Scientist: The target is a quercetin 2,3-dioxygenase C-terminal cupin domain-containing protein from Flavobacteriia: MHNDLALDVITFKVANSYKTNYETKENDSNKLIHRAYFKSNVLIVSDAISKDYSQIDTFVIYICTEVFVKVLLENKEYELAMGETILIPASIKKLELVPEKKSKLLEVYL

The starting nanobody, numbered sequentially along the chain: EVQLVESGGGVVQPGGSLRLSCAASGSIFSASVLAWYRQAPGKQRELVALITAMGYIKSADSVKGRFTISRVNAKDTVYLQMNSLRPEDTALYYCYMQYDGIVTELEYWGQGTLVTVSS

Backbone model:
Amino acid sequence: MHNDLALDVITFKVANSYKTNYETKENDSNKLIHRAYFKSNVLIVSDAISKDYSQIDTFVIYICTEVFVKVLLENKEYELAMGETILIPASIKKLELVPEKKSKLLEVYL
Amino acid sequence: EVQLVESGGGVVQPGGSLRLSCAASGSIFSASVLAWYRQAPGKQRELVALITAMGYIKSADSVKGRFTISRVNAKDTVYLQMNSLRPEDTALYYCYMQYDGIVTELEYWGQGTLVTVSS
């Protein structure tokens, strides 16, 4: 069972480690936790990003953790506000993330 | 190994026009965000305009209505059409390409092409 990862993340945040051990680069997928069963990246979105998922065959989950971001999918637009989650099915290989101001997302995939 | 090669810079009178070109190599161009940045002497590098893979465009307020970014994916080339040039547009202009896959993330800068607007 791998619910332990979510519990570990919560415990880490309560221990208040603001000294980050990962590099954070704006408009990139920054590795947060990579495990055999799932991977998560943090995105700091300050400018529009074009995502190309053509080289994976799994879904992607976005969770907005700060502000909000517009998610553009071909001819559709969604707004992802702080605390909201959107699942991008594996059949969708291209999307764009358009911020109004600097926003933060969690990007999760298998 | 992608290389970005800018061209089209030069000296021009106020009110004149220039067209910058940036040729890229590699298969990731059509899926990438393309942009032009500029840096004037003594100032920080700033975004001039960007164009996303799906065609979303953002331009700096200082150049809106005067500069137009475009891309031709068949030529792996991004352009900046610069009209109604002003002395404050004098800067080194850099081509920028960013590819964002979930596994592979790549960023490239050109060497820059100088634009001088003076009478």

Colleague: Every structure and outcome here is computed, with nothing measured in a lab.

Scientist: Do the binder mutations L50→D and I102→L reduce binding?

Colleague: Yes, predicted binding falls sharply, with no reliable pose. L50 in CDR2 rests against target D47, where another acid may be repelled. I102 in CDR3 nestles against target Y53, I56, E107 and Y109, and leucine branches differently. Either could be responsible, and we keep the starting design.

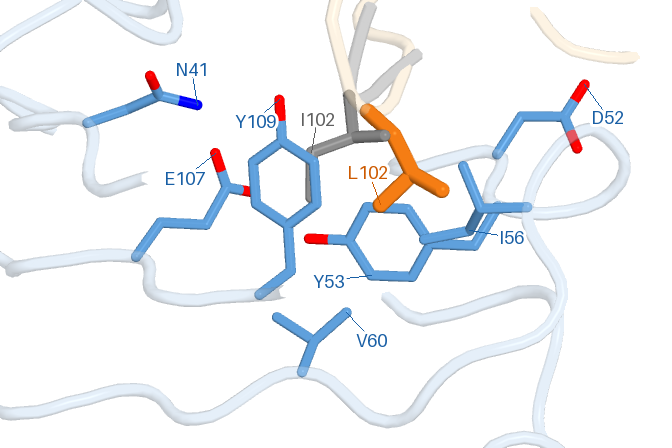
I102→L overlaid on the earlier pose near target Y53, I56, E107 and Y109, with the old side chain gray, the new one orange and target residues blue. Each close-up shows one of several predicted models, with close polar atoms joined by dashes; only those that persist from model to model count as bonds in the text.

Scientist: Are T52→R and Y56→Q likely to make the binder stickier?

Colleague: No, likely far less sticky, with no dependable pose. In CDR2, T52 hydrogen-bonds to target E96, while Y56 lies against target A48 and V98. Arginine complements the acid but may be too long, and glutamine gives up the ring's broad surface. Neither stays.

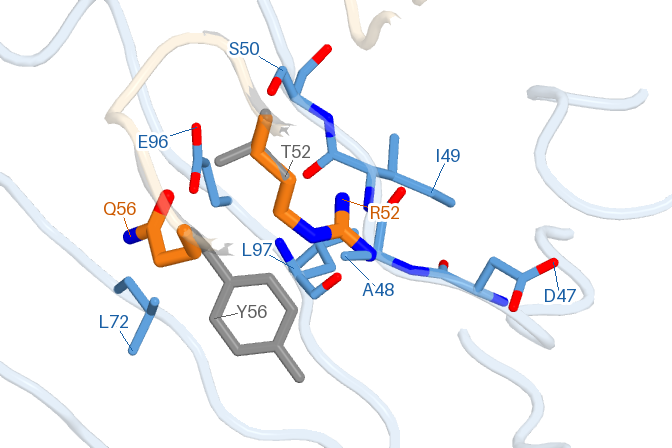
T52→R and Y56→Q overlaid on the earlier pose near target A48, S50 and E96.

Scientist: Would V33→R and Y99→I strengthen the grip?

Colleague: No, the predicted grip weakens greatly and the pose becomes uncertain. V33 in CDR1 sits against target I49 and S50, where arginine may crowd. Y99 in CDR3 hydrogen-bonds to target D52, which isoleucine's side chain cannot do. The starting design stands.

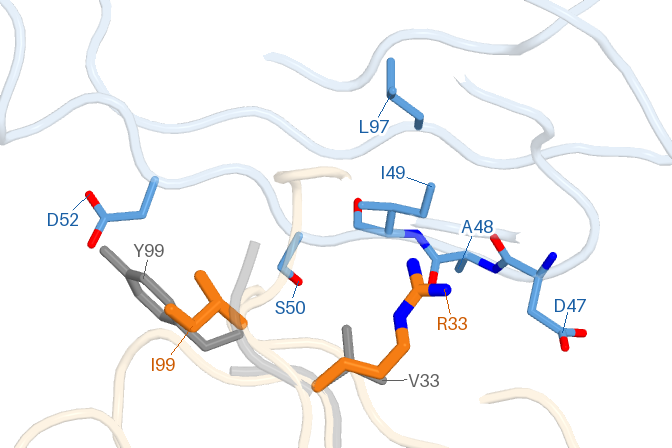
V33→R and Y99→I overlaid on the earlier pose near target I49, S50 and D52.

Scientist: In which direction do L50→Y and K58→E push binding?

Colleague: Steeply downward in the prediction, leaving no trustworthy pose. Both CDR2 residues meet target D47, L50 by packing and K58 through a salt bridge. Glutamate would turn that attraction into repulsion, though tyrosine's bulk may also matter. Both are dropped.

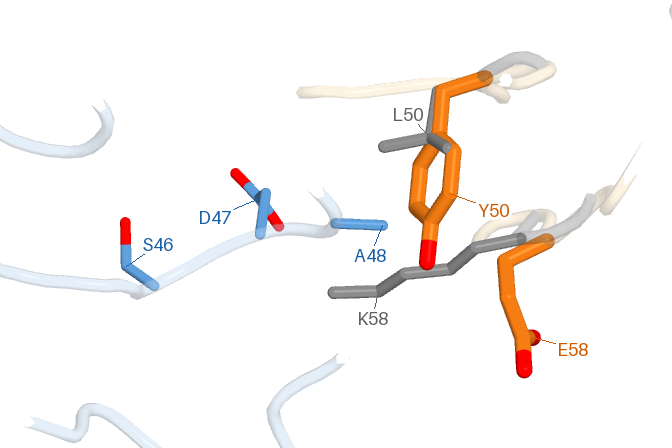
L50→Y and K58→E overlaid on the earlier pose near target S46, D47 and A48.

Scientist: Are A31→P and I102→Y likely to hurt the interaction?

Colleague: Yes, they likely hurt it badly, and no clear pose emerges. A31 touches target D52, and proline could distort CDR1. Tyrosine may be too large for the space I102 fills beside target Y53 and I56. We stay with the starting design.

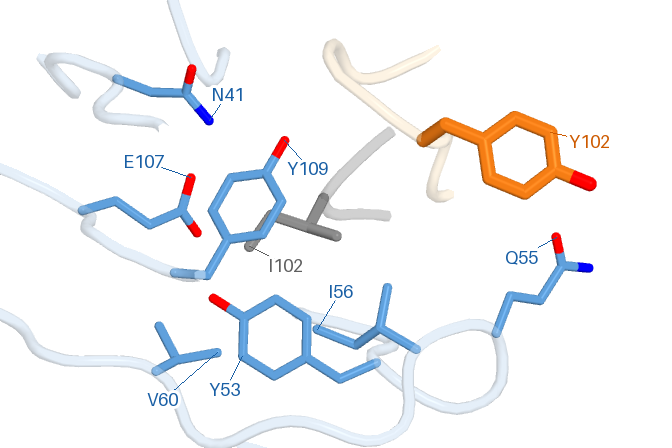
I102→Y overlaid on the earlier pose near target Y53, I56, V60 and Y109.

Scientist: Up, down or flat: how do M54→L and Q98→R affect binding?

Colleague: Up, as predicted. In CDR3, R98 keeps glutamine's hydrogen bond to the backbone of target N27, packs against that residue, and replaces a hydrogen bond to target D28 with a salt bridge. In CDR2, L54 retains target L73, E74 and E96 but loses L95. Binder E105 also loses its salt bridge to target K51. The new charge pair plausibly explains the gain, though it isn't tested alone. This becomes the best design so far.

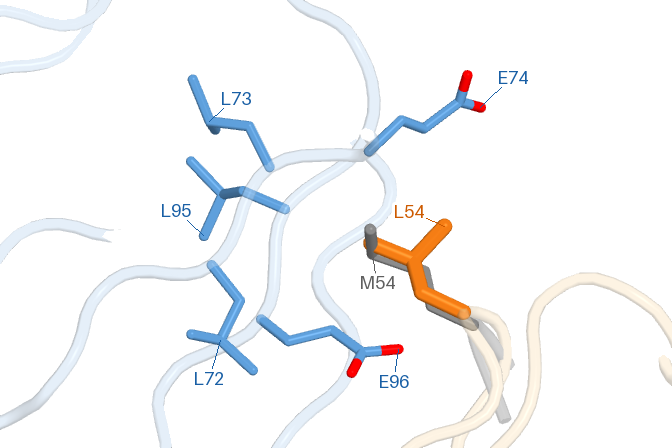
M54→L beside target L73, E74, L95 and E96.

Scientist: Do L54→A and Y56→F reduce binding?

Colleague: No, predicted binding holds. A54 no longer reaches target L73 and E74 but keeps its backbone hydrogen bond to target E96. F56 covers target A48 and V98 as tyrosine does. That suggests both the longer side chain and the hydroxyl are dispensable. With no gain, neither is carried forward.

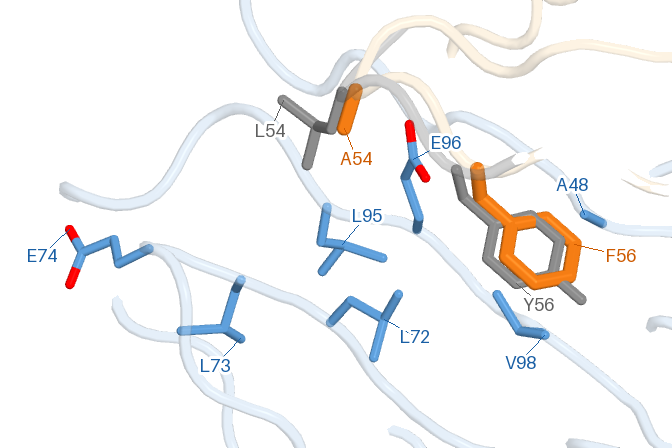
L54→A and Y56→F beside target A48, L73, E74, E96 and V98.

Scientist: Are V33→T and G101→E likely to make it stickier?

Colleague: No, likely much less sticky. T33 trades packing against target I49 and S50 for a hydrogen bond to S50. E101 in CDR3 keeps glycine's backbone bond to target K51. Binder Y56 even gains contact with target L72, and binder I102 a backbone bond to target N41. Lost nonpolar packing, or an added acid near target D52, may outweigh those gains. We keep neither mutation.

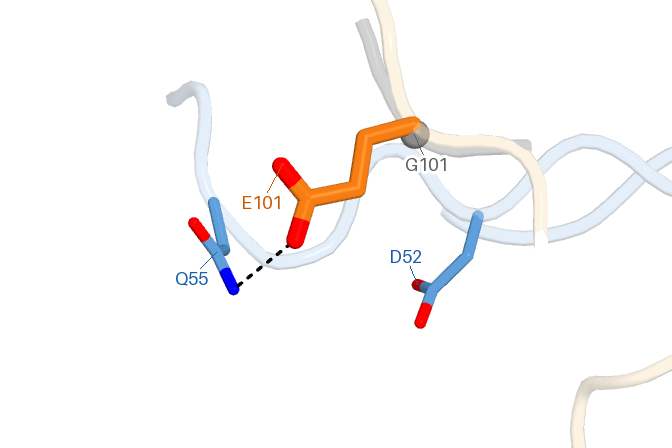
G101→E beside target D52 and Q55.

Scientist: Would L54→F and Y99→G strengthen the grip?

Colleague: No, the modelled grip is far weaker. F54 adds contacts with target K94 and L95, but G99 loses hold of target D52. Its neighbours let go too: binder D100 loses target I49 and its backbone bond to D52, and binder G101 its bond to target K51. I infer that tyrosine helps hold this stretch of CDR3 in place. The pair is set aside.

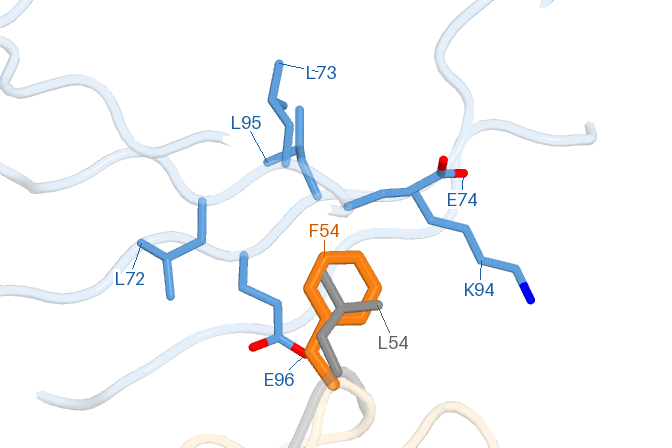
L54→F beside target L73, E74, K94, L95 and E96.

Scientist: Which way do K58→N and D100→L push binding?

Colleague: Far downward, by prediction. K58 only grazes target D47 in the best design so far, and N58 has no lasting contact. L100 keeps target I49 and the backbone bond to D52, and adds packing against target D28 and K51. Binder Y56 gains target L72, while binder I102 loses target E107. Leucine may suit those charged neighbours poorly, but the contacts don't readily explain so large a fall. Neither stays.

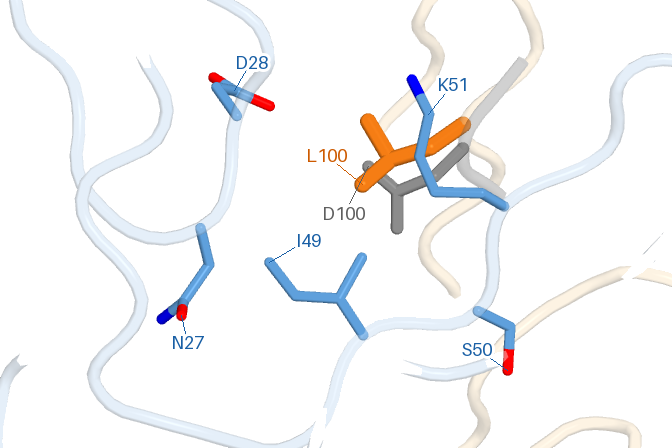
D100→L beside target D28, I49 and K51.

Scientist: Are A31→T and G101→S likely to hurt the interaction?

Colleague: No, they are predicted to help. T31 still rests on target D52, and S101 retains the backbone bond to target K51. Binder Y56 picks up target L72, and binder I102 a backbone bond to target N41. Both additions also appear in the unfavourable round with G101→E, so they can't be the whole explanation. Small, neutral polar side chains may suit the surface around target D52. This is now the best design so far.

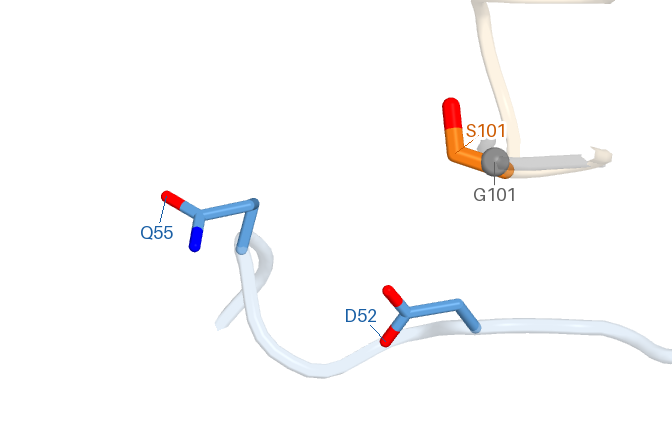
G101→S beside target D52 and Q55.

Scientist: Up, down or flat for L54→F with V103→T?

Colleague: Up, in the prediction. F54 keeps leucine's contacts and extends to target L72, K94 and L95, a largely nonpolar surface suited to a ring. T103 in CDR3 only brushes target Y109, as valine does. Binder I102 gains target V60, while binder Y56 loses L72. Either mutation could supply the gain, and both join the best design so far. Since F54 is accommodated here, Y99→G looks the likelier cause of the earlier drop.

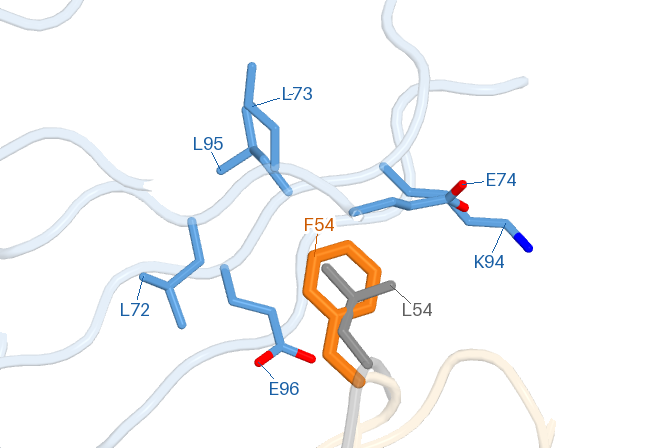
L54→F beside target L72, L73, E74, K94, L95 and E96.

Scientist: Do A53→K and S101→T reduce binding?

Colleague: Yes, heavily in the prediction, with no reliable pose. A53 in CDR2 makes backbone hydrogen bonds to target S50 and E96, and S101 makes one to target K51. Such close approaches may leave little room for a long lysine or a branched threonine. Both are discarded.

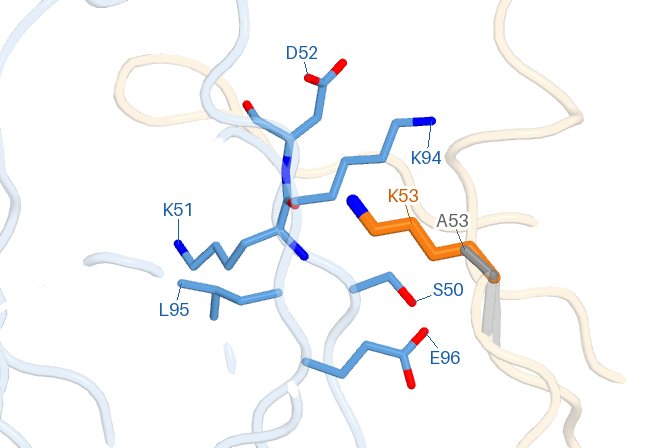
A53→K overlaid on the earlier pose near target S50, K51, K94 and E96.

Scientist: Are T52→R and D100→Y likely to make it stickier?

Colleague: No, likely far less sticky, and the pose is unresolved. Arginine again replaces the compact hydrogen-bond partner of target E96. Tyrosine adds bulk where D100 lies against target I49 and pairs backbones with target D52. Crowding at either site is plausible, and the best design so far stands.

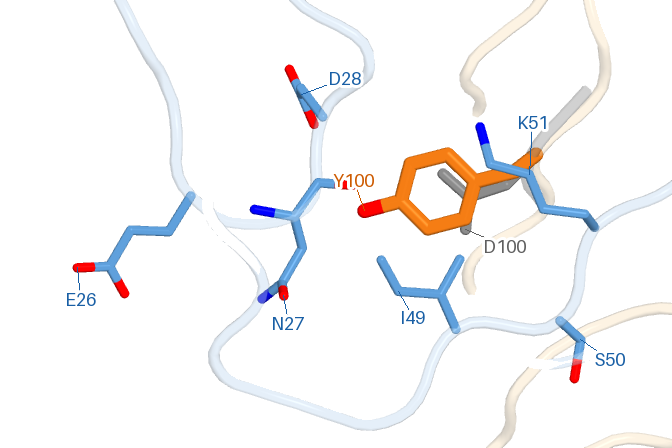
D100→Y overlaid on the earlier pose near target D28, I49 and K51.

Scientist: Would F54→L and R98→K strengthen the grip?

Colleague: No, predicted binding stays roughly where it is. L54 gives up target L72, K94 and L95, which suggests the ring's extra reach isn't essential. K98 preserves the backbone contact with target N27 and the salt bridge to D28, so either positive side chain seems to serve. Binder D100 also ends up near the like-charged target D28. We retain F54 and R98.

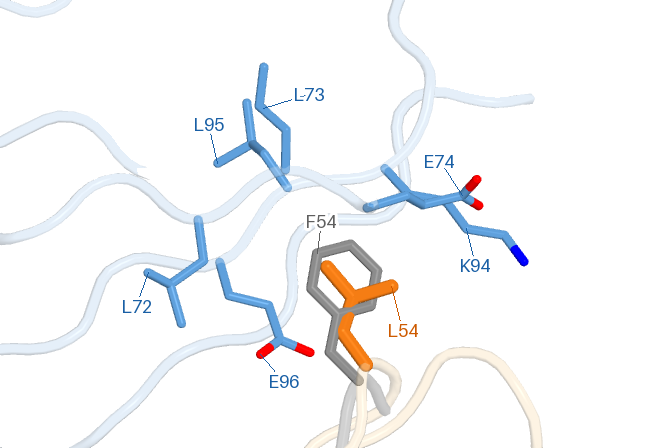
F54→L beside target L72, L73, K94, L95 and E96.

Scientist: In which direction do T52→H and Y99→R push binding?

Colleague: Sharply downward, as modelled, with no dependable pose. Histidine is bulkier than the threonine facing target E96. Arginine could pair with target D52, but lacks the tyrosine ring that lies against it. Shape may matter more here than complementary charge. Neither is kept.

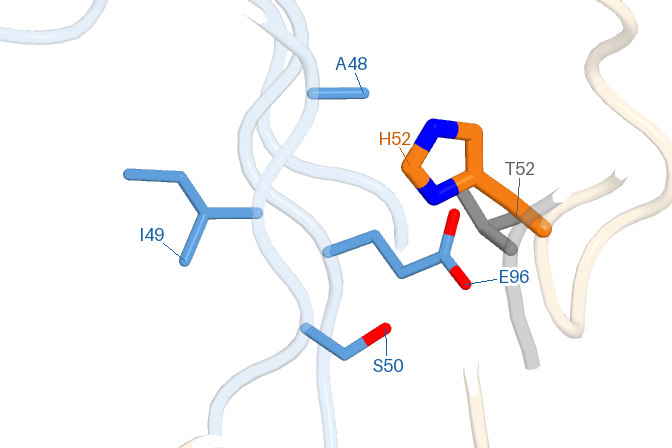
T52→H overlaid on the earlier pose near target I49, S50 and E96.

Scientist: Are F54→N and Y99→M likely to hurt the interaction?

Colleague: Yes, they likely hurt it greatly, leaving the pose uncertain. Asparagine puts a polar group near target L72, L73 and L95, and methionine cannot reproduce tyrosine's hydrogen bond to target D52. Every variant replacing Y99 fares poorly, although each carries a second mutation. Both are dropped.

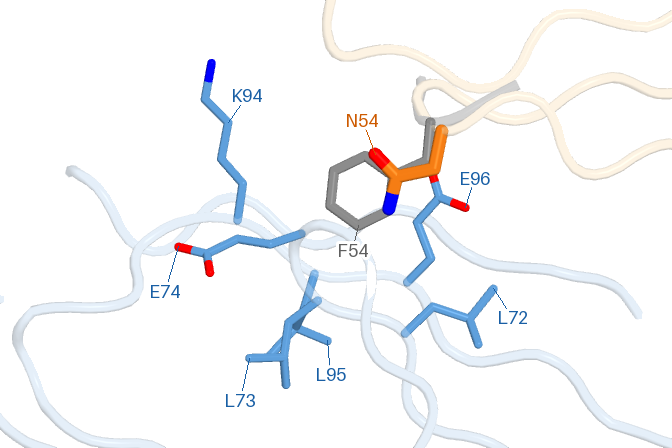
F54→N overlaid on the earlier pose near target L72, L73, L95 and E96.

Scientist: Which design is best overall?

Colleague: The one carrying A31→T, M54→F, Q98→R, G101→S and V103→T. It has a confidently modelled interface and far better predicted binding than the start: EVQLVESGGGVVQPGGSLRLSCAASGSIFSTSVLAWYRQAPGKQRELVALITAFGYIKSADSVKGRFTISRVNAKDTVYLQMNSLRPEDTALYYCYMRYDSITTELEYWGQGTLVTVSS

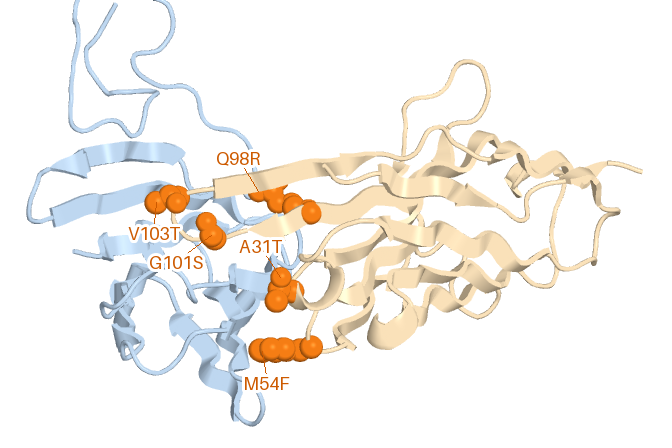
The whole final complex, with the target pale blue, the binder pale orange and side chains that differ from the start as orange spheres.

Scientist: What does this target want from a binder?

Colleague: The predictions favor close backbone pairing, from binder A53 and F54 to target E96, A53 to target S50, and binder residues 100 to 102 to target D52, K51 and N41. Around that, they favor compact side chains at binder T31, V33, T52, A53 and S101, with T52 hydrogen-bonding to target E96. Binder Y99 covers target D52, and I102 fills the space beside target Y53, I56 and V60.

They also favor arginine or lysine at binder 98 for target D28, and retain salt bridges from binder K58 to target D47 and binder E107 to target K25. Binder 56 takes either tyrosine or phenylalanine over target A48 and V98, while 54 accepts nonpolar side chains of several sizes.

Because the mutations come in pairs, the cautions are inferences: avoid bulk at binder 33, 52 and 53, acids facing target D47 or D52, and replacing binder Y99, D100 or I102.